Engineer: The target is a RelE/ParE family toxin from a type II toxin-antitoxin system, with this sequence: MIEIYFSQKAARQIKKLNKEAQKQIKKWKEEMQSLESPNQKGKALKGNLKGLWRYRINDYRLICLNDDKKLTILCLEVGHRKEIYKP

The starting design is a 92-residue minibinder: MLAELRALFRELEPIVARAGLTRAREMILDAVIDTVAAAGDSPEQRRVVEMARRLRRRYGGRDVPFTPDEARRADRIQRRLKELGIDLGRQQ

This is the structural model for those sequences.
């Protein structure tokens, strides 16, 4: 259904997280794969991040590039809510 | 794949030279750079990476609205770059 990919940067960011956070991201991935559209969850970003989507997983955020026609999500960055969005 | 990336970057340059790169587009370009660099270090891969880094260095941080024609062309280019990035990422 929905195919979910992680950029090199996002993969490195995930690897630095504790095991519980990695488990929650895997759970999020499984939940998203059953949806009809990547845009059914999360929120469209605005301003200079316009065109990207954000998903929330507890204290973590995923910044993604979605294609709702091909049903793909490319996660570009993963980080703690206090650190993601830094200019 | 690499020749197509070079062609896409050549097509993109006049658009971003006039209008710049938004932060979102910078992040997409960085993801493509990282993916190509991780796939190998051939002269062709280095050329592709350098083309993309030059666009990033030179035109980042500006945000001028695209004309309708520029928007249409940039959307096509961005979609193709995403597809190529996903294809390269599947090697992981």
């Amino acid at each position: 259904m929905i195919e979910i990919y992680f950029s090199q940067k996002a993969a490195r960011q995930i690897k630095k997280l504790n095991k519980e956070a990695q488990k929650q991201i895997k759970k999020w991935k499984e939940e998203m794969q059953s949806l009809e559209s990547p845009n059914q969850k999360g929120k469209a970003l605005k301003g200079n991040l316009k065109g990207l989507w954000r998903y929330r997983i507890n204290d973590y955020r995923l910044i993604c590039l979605n294609d709702d026609k091909k049903l793909t999500i490319l996660c570009l960055e993963v980080g703690h809510r206090k650190e993601i969005y830094k200019p | 794949m690499l020749a197509e990336l070079r062609a896409l970057f050549r097509e993109l340059e006049p658009i971003v030279a006039r209008a710049g790169l938004t932060r979102a587009r910078e992040m997409i370009l960085d993801a493509v750079i990282d993916t190509v660099a991780a796939a190998g270090d051939s002269p062709e891969q280095r050329r592709v990476v350098e083309m993309a880094r030059r666009l990033r260095r030179r035109y980042g941080g500006r945000d001028v609205p695209f004309t309708p024609d520029e928007a249409r062309r940039a959307d096509r280019i961005q979609r193709r770059l995403k597809e190529l990035g996903i294809d390269l990422g599947r090697q992981q």

What is the site like?

Analyst: The target offers a hydrophobic patch formed by strand residues Y5, I63, L65, L74 and L76 and loop residues L49 and L52, with polar and charged neighbors. The binder meets it with helices 2 and 4. All structures and outcomes here are computed rather than measured, so real binding may differ.

Engineer: What would you expect M27R to do to binding, if anything?

Analyst: Weaken it greatly, according to the prediction. Binder M27, on helix 2, lies against target L52, I63, L76 and E77. With arginine, no reliable complex emerges, probably because a charge is costly to bury among those hydrophobic side chains.

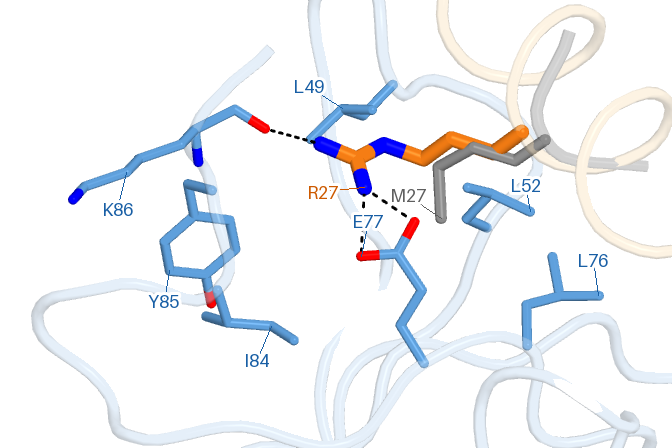
M27R near target L49, L52, L76 and E77, with the old side chain gray, the new one orange and target residues blue. Each close-up shows one of several predicted models, with close polar atoms joined by dashes; only those that persist from model to model count as bonds in the text.

Engineer: Verdict on K82E?

Analyst: Predicted to be neutral. Binder K82, on helix 4, touches target L65 and L74 and hydrogen-bonds to T72 and the L65 backbone. Glutamate keeps only the packing against L65, which suggests those hydrogen bonds add little.

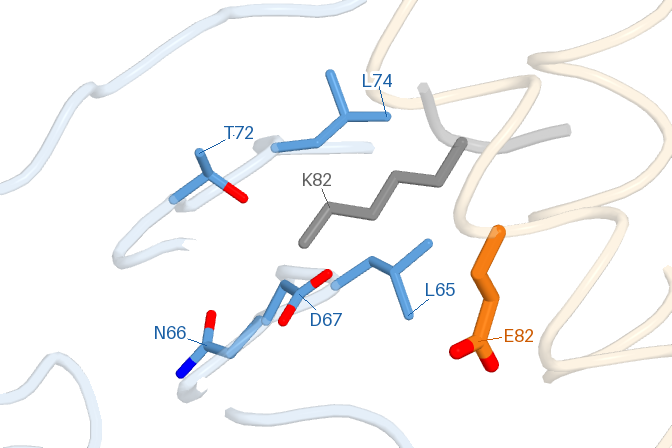
K82E beside target L65, D67, T72 and L74.

Engineer: What does Q92L do to binding?

Analyst: Nothing notable; modelled binding holds steady. The binder's terminal Q92 only grazes target Q8, and leucine finds no lasting partner. Binder K82 also shifts from target T72, L74 and the L65 backbone toward N66 and D67.

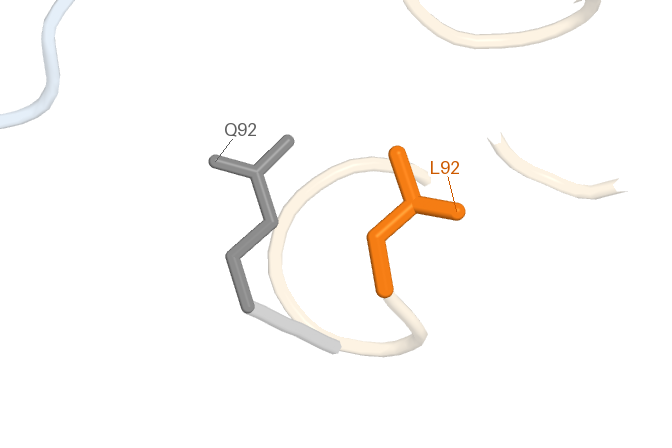
Q92L, with the old binder laid onto the new pose and no target residue close enough to draw.

Engineer: If I drop R23N+K82R+Q92S, am I missing a better binder?

Analyst: No, predicted binding declines sharply. Binder R23, on helix 2, rests against target N48 and L49, forms a backbone hydrogen bond with N48 and salt-bridges E77. The variant has no dependable placement. Losing that salt bridge could contribute, but the substitutions at 82 and 92 cannot be excluded.

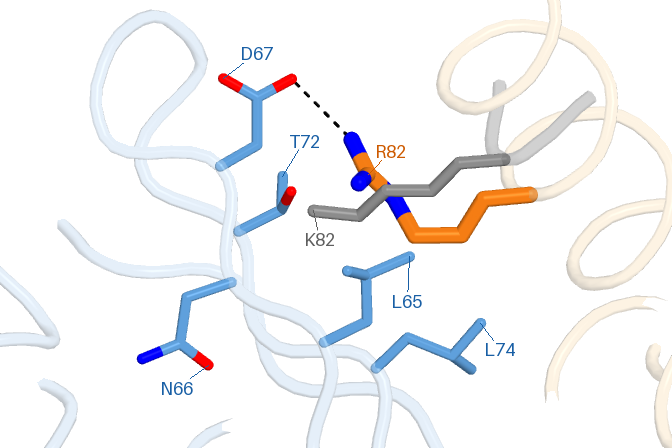
K82R near target L65, N66, D67 and T72.

Engineer: Evaluate the effect of A24I+D34E on affinity.

Analyst: Computed affinity decreases steeply. On helix 2, binder A24 nestles against target L49 and L52 while its backbone bonds to N48, and binder D34 touches target Q8. The new contacts are uncertain. Branched isoleucine may crowd the target loop, though this pair isolates neither substitution.

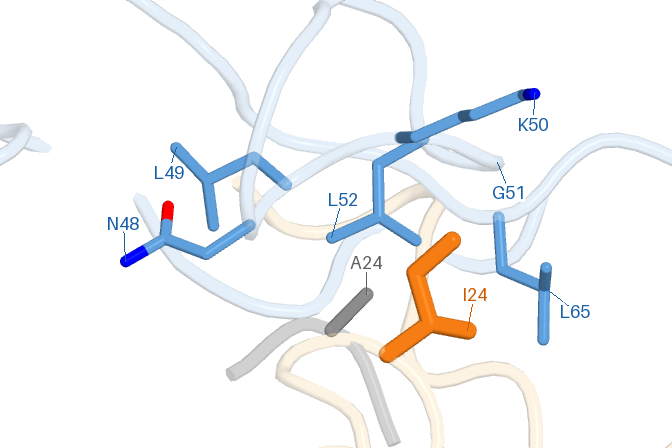
A24I laid onto the earlier design's pose, beside target N48, L49 and L52.

Engineer: Does M27A+R90Q+Q92R gain or lose affinity against the best design so far?

Analyst: It is predicted to lose a great deal, and has no convincing docked position. Alanine lacks methionine's reach into the hydrophobic patch. Binder R90, on helix 4, salt-bridges target E3 and hydrogen-bonds to Y5, and glutamine removes its charge. Either loss could matter, and Q92R's share is unknown.

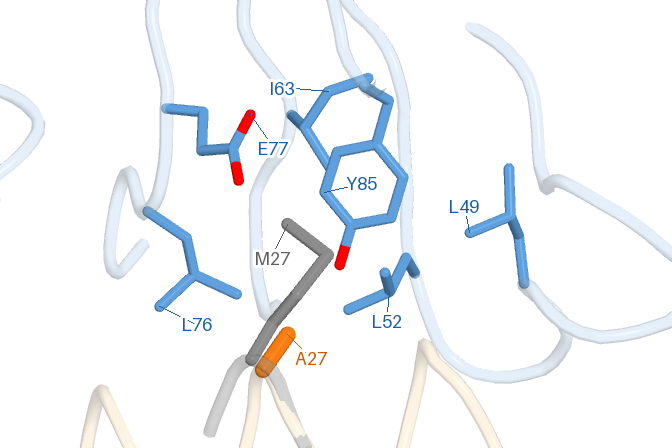
M27A among target L52, I63, L76 and E77.

Engineer: What would you expect from A24L alone?

Analyst: Much weaker predicted binding. Alanine's close fit against target L49 and L52 gives way to an unresolved interface. Leucine is hydrophobic too, so size is the likely problem: it may push the binder's backbone away from target N48.

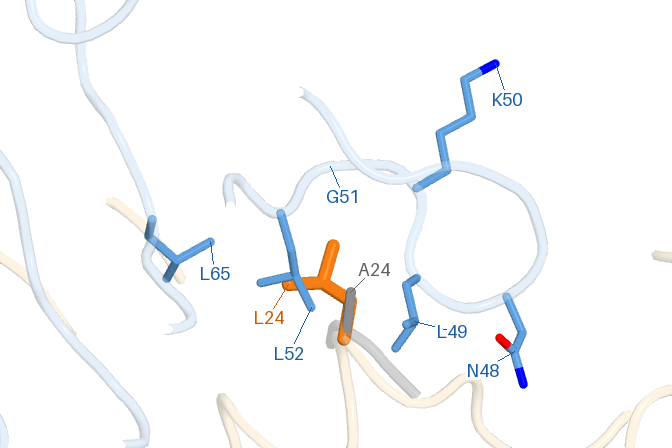
A24L beside target N48, L49, K50 and L52.

Engineer: Your verdict on D69A?

Analyst: Neutral in the prediction. Neither residue at this helix 4 position makes sustained contact with the target. Binder K82 loses its hydrogen bond to the target's L65 backbone, again at no evident cost.

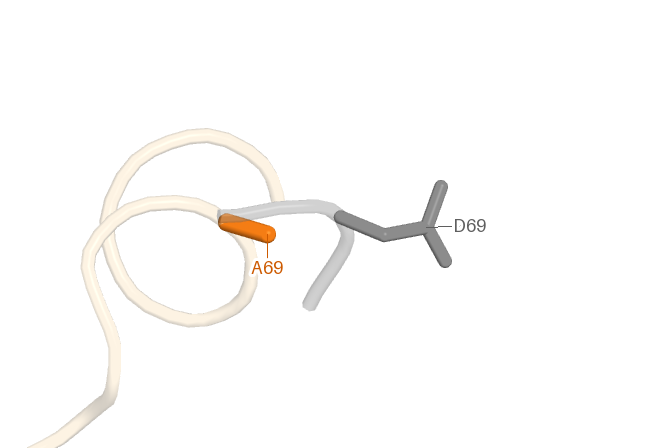
D69A, with no target residue near enough to draw.

Engineer: What does A24N+R90E do to binding?

Analyst: It severely weakens modelled binding, leaving no trustworthy contacts to inspect. Asparagine brings a larger, polar group toward target L49 and L52, while glutamate could turn the attraction to target E3 into repulsion. Either might be responsible.

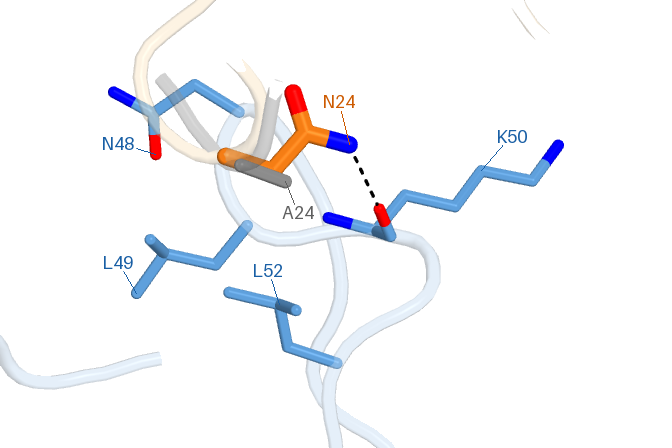
A24N near target N48, L49, K50 and L52.

Engineer: Would leaving out A24L+A31I mean missing a better binder?

Analyst: No, expected binding falls heavily. Binder A31, on helix 2, just brushes target S7 and L76, and the variant cannot be placed reliably. A24L does similar damage alone, so this says little about A31I.

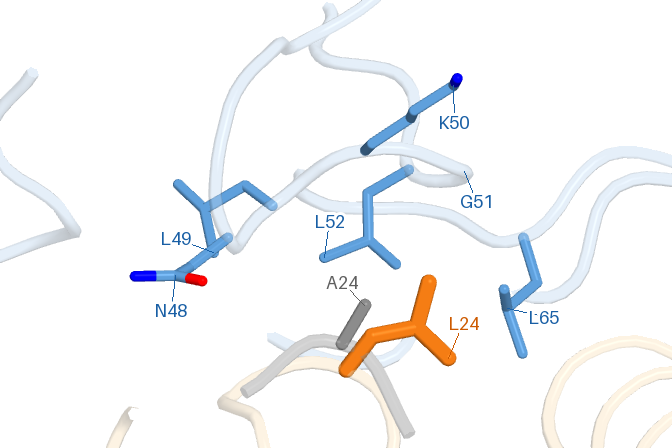
A24L with target N48, L49, L52 and L65.

Engineer: Evaluate I28H+K82R+E83V for affinity.

Analyst: There is no discernible predicted effect, so the starting design remains the best design so far. On helix 2, histidine touches target L65 as isoleucine does. On helix 4, valine keeps contact with target K70 but loses the salt bridge, while arginine gains one with target D67 and gives up lysine's hydrogen bonds. These changes may offset each other.

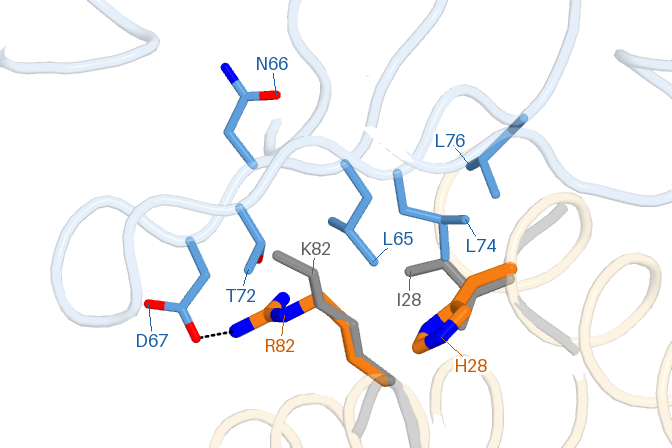
I28H and K82R near target L65, D67, L74 and L76.

Engineer: Does M1Q+E83D gain or lose affinity?

Analyst: It gains predicted affinity and becomes the best design so far. Binder position 1 stays out of the interface. The shorter D83 keeps the salt bridge to target K70, though it sits near the like-charged target D67. Binder K82 gains a salt bridge to D67 and loses its bond to the L65 backbone. That pairing might help, but the previous variant has a similar one without benefit, so the contacts don't fully explain the gain.

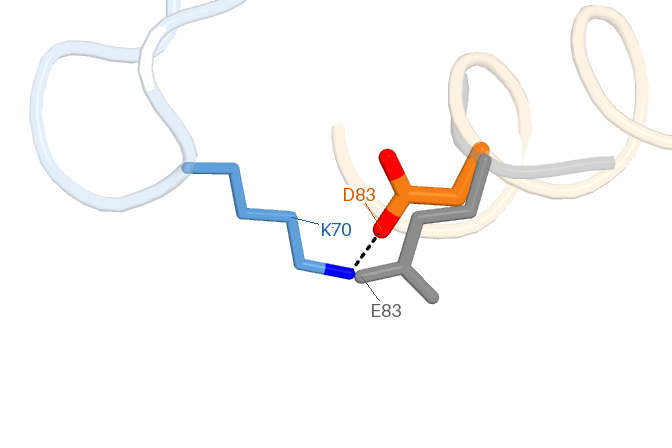
E83D beside target K70.

Engineer: On that new background, what would you expect from T22R+I28Y+A38E?

Analyst: Far weaker computed binding, with no settled arrangement. Binder T22, in a loop, and A38, on helix 2, only skim target N48 and Q8, respectively, while binder I28 contacts target L65. Tyrosine may be too bulky where histidine is tolerated, but the other substitutions could be responsible.

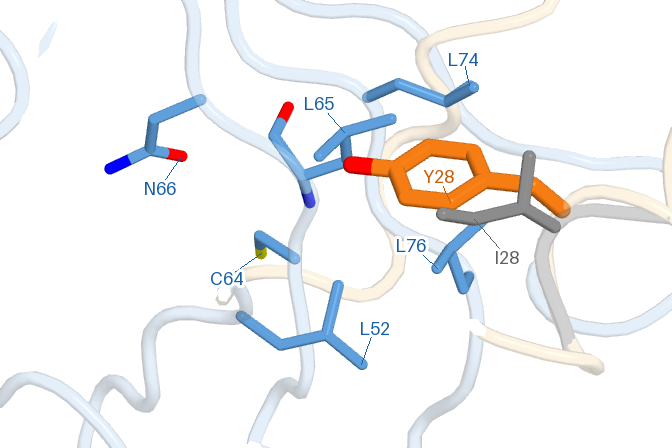
I28Y laid onto the earlier design's pose, near target L52, L65, L74 and L76.

Engineer: Verdict on A24N+D34A?

Analyst: Predicted to be highly detrimental, with the docking left uncertain. In the best design so far, binder D34 touches target Q8 and salt-bridges R12, a pairing alanine cannot make. Enlarging binder A24 again may be enough to explain the drop.

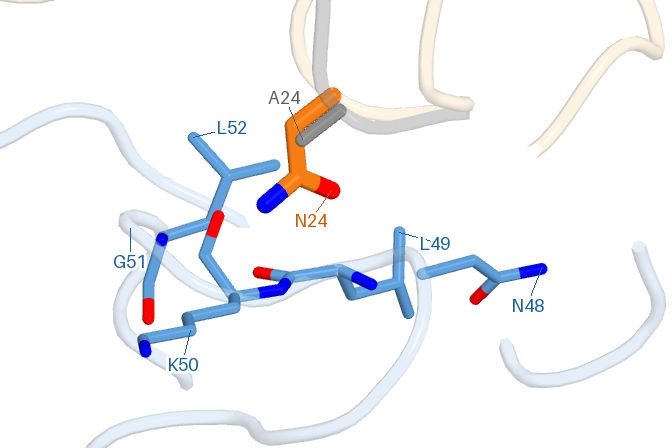
A24N laid onto the earlier design's pose, beside target N48, L49 and L52.

Engineer: What does D34E+F66Y+D87E do to binding?

Analyst: It strengthens predicted binding, and all three substitutions carry forward. Binder E34 keeps the contacts with target Q8 and R12 and adds a hydrogen bond to the K9 backbone. Binder positions 66, in a loop, and 87, on helix 4, have no persistent target contact before or after. Glutamate's extra reach is a plausible cause, though no variant isolates it.

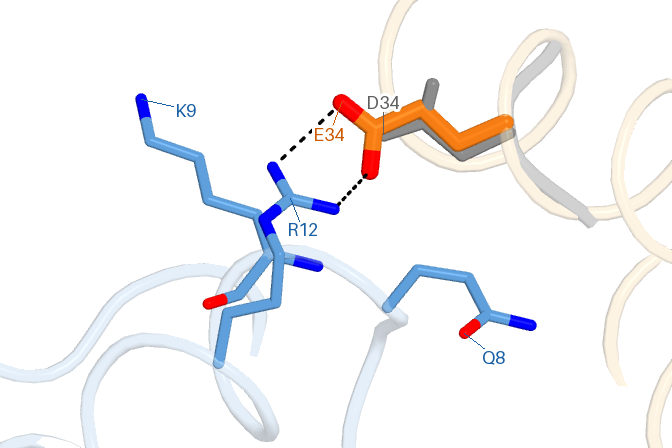
D34E with target Q8, K9 and R12.

Engineer: If I drop G89V, am I missing a better binder?

Analyst: Yes, keep it; it is predicted to bind far better and becomes the best design so far. Glycine at this helix 4 position makes no stable contact, whereas valine packs against target Y5 and L74. It probably covers exposed hydrophobic surface and may steady the helix. Elsewhere, binder T22, I28 and E34 gain contacts with target N48, L52 and the Q8 backbone, respectively. The gain comes despite losing the salt bridges from binder E34 and D83 to target R12 and K70.

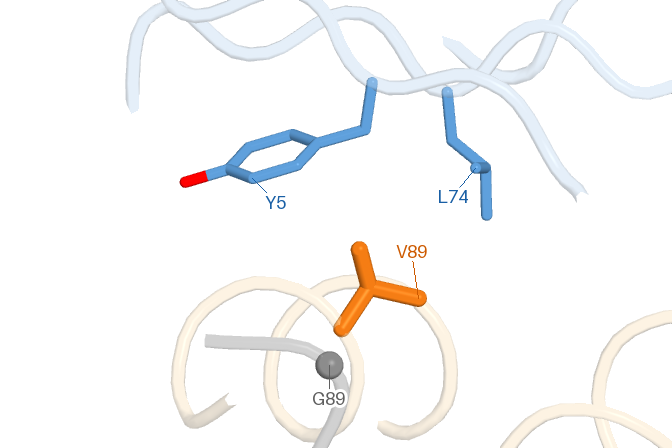
G89V beside target Y5 and L74, with the old binder laid onto the new pose.

Engineer: Evaluate the effect of M27D+E34M+D83K on affinity.

Analyst: Modelled affinity decreases drastically, and no credible complex remains. Aspartate would put a short, charged side chain against target L52, I63 and L76, a likely problem given M27R. Methionine at 34 also cannot reproduce glutamate's hydrogen bonds to target Q8 and K9, and D83K reverses a charge near target D67, so the blame cannot be apportioned.

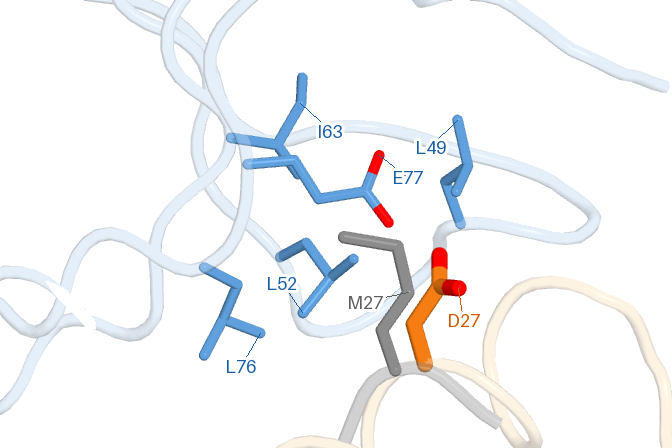
M27D laid onto the earlier design's pose, among target L52, I63, L76 and E77.

Engineer: Which design is best overall?

Analyst: The one carrying M1Q+D34E+F66Y+E83D+D87E+G89V, which has a confidently modelled interface and is predicted to bind far better than the start: QLAELRALFRELEPIVARAGLTRAREMILDAVIETVAAAGDSPEQRRVVEMARRLRRRYGGRDVPYTPDEARRADRIQRRLKDLGIELVRQQ

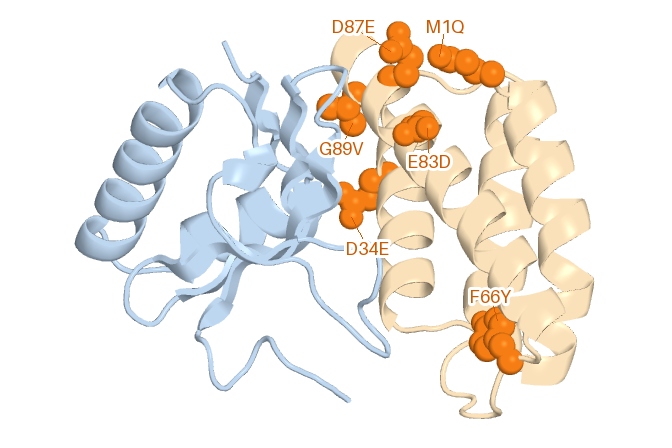
The final complex, with the target pale blue, the binder pale orange and side chains that differ from the start as orange spheres.

Engineer: What does this target want from a binder?

Analyst: The predictions favor well-fitted hydrophobic side chains. On binder helix 2, that means a small A24 against target L49 and L52, with its backbone bonded to N48, and a long, nonpolar M27 against target L52, I63 and L76. On helix 4, binder I86 and V89 cover target L65, L74 and Y5, with valine giving the clearest individual gain.

Around that core, the favored design pairs binder R23 and R90 with target E77 and E3, binder D75 and E87 with target K50 and K70, and binder E34 with the target's Q8 and K9 backbone, though none is tested alone. Binder positions 69, 82 and 92 appear more forgiving. The predictions argue against enlarging position 24 or putting a charge at 27 and, less certainly, against shrinking 27, placing tyrosine at 28 or removing the arginines at 23 and 90.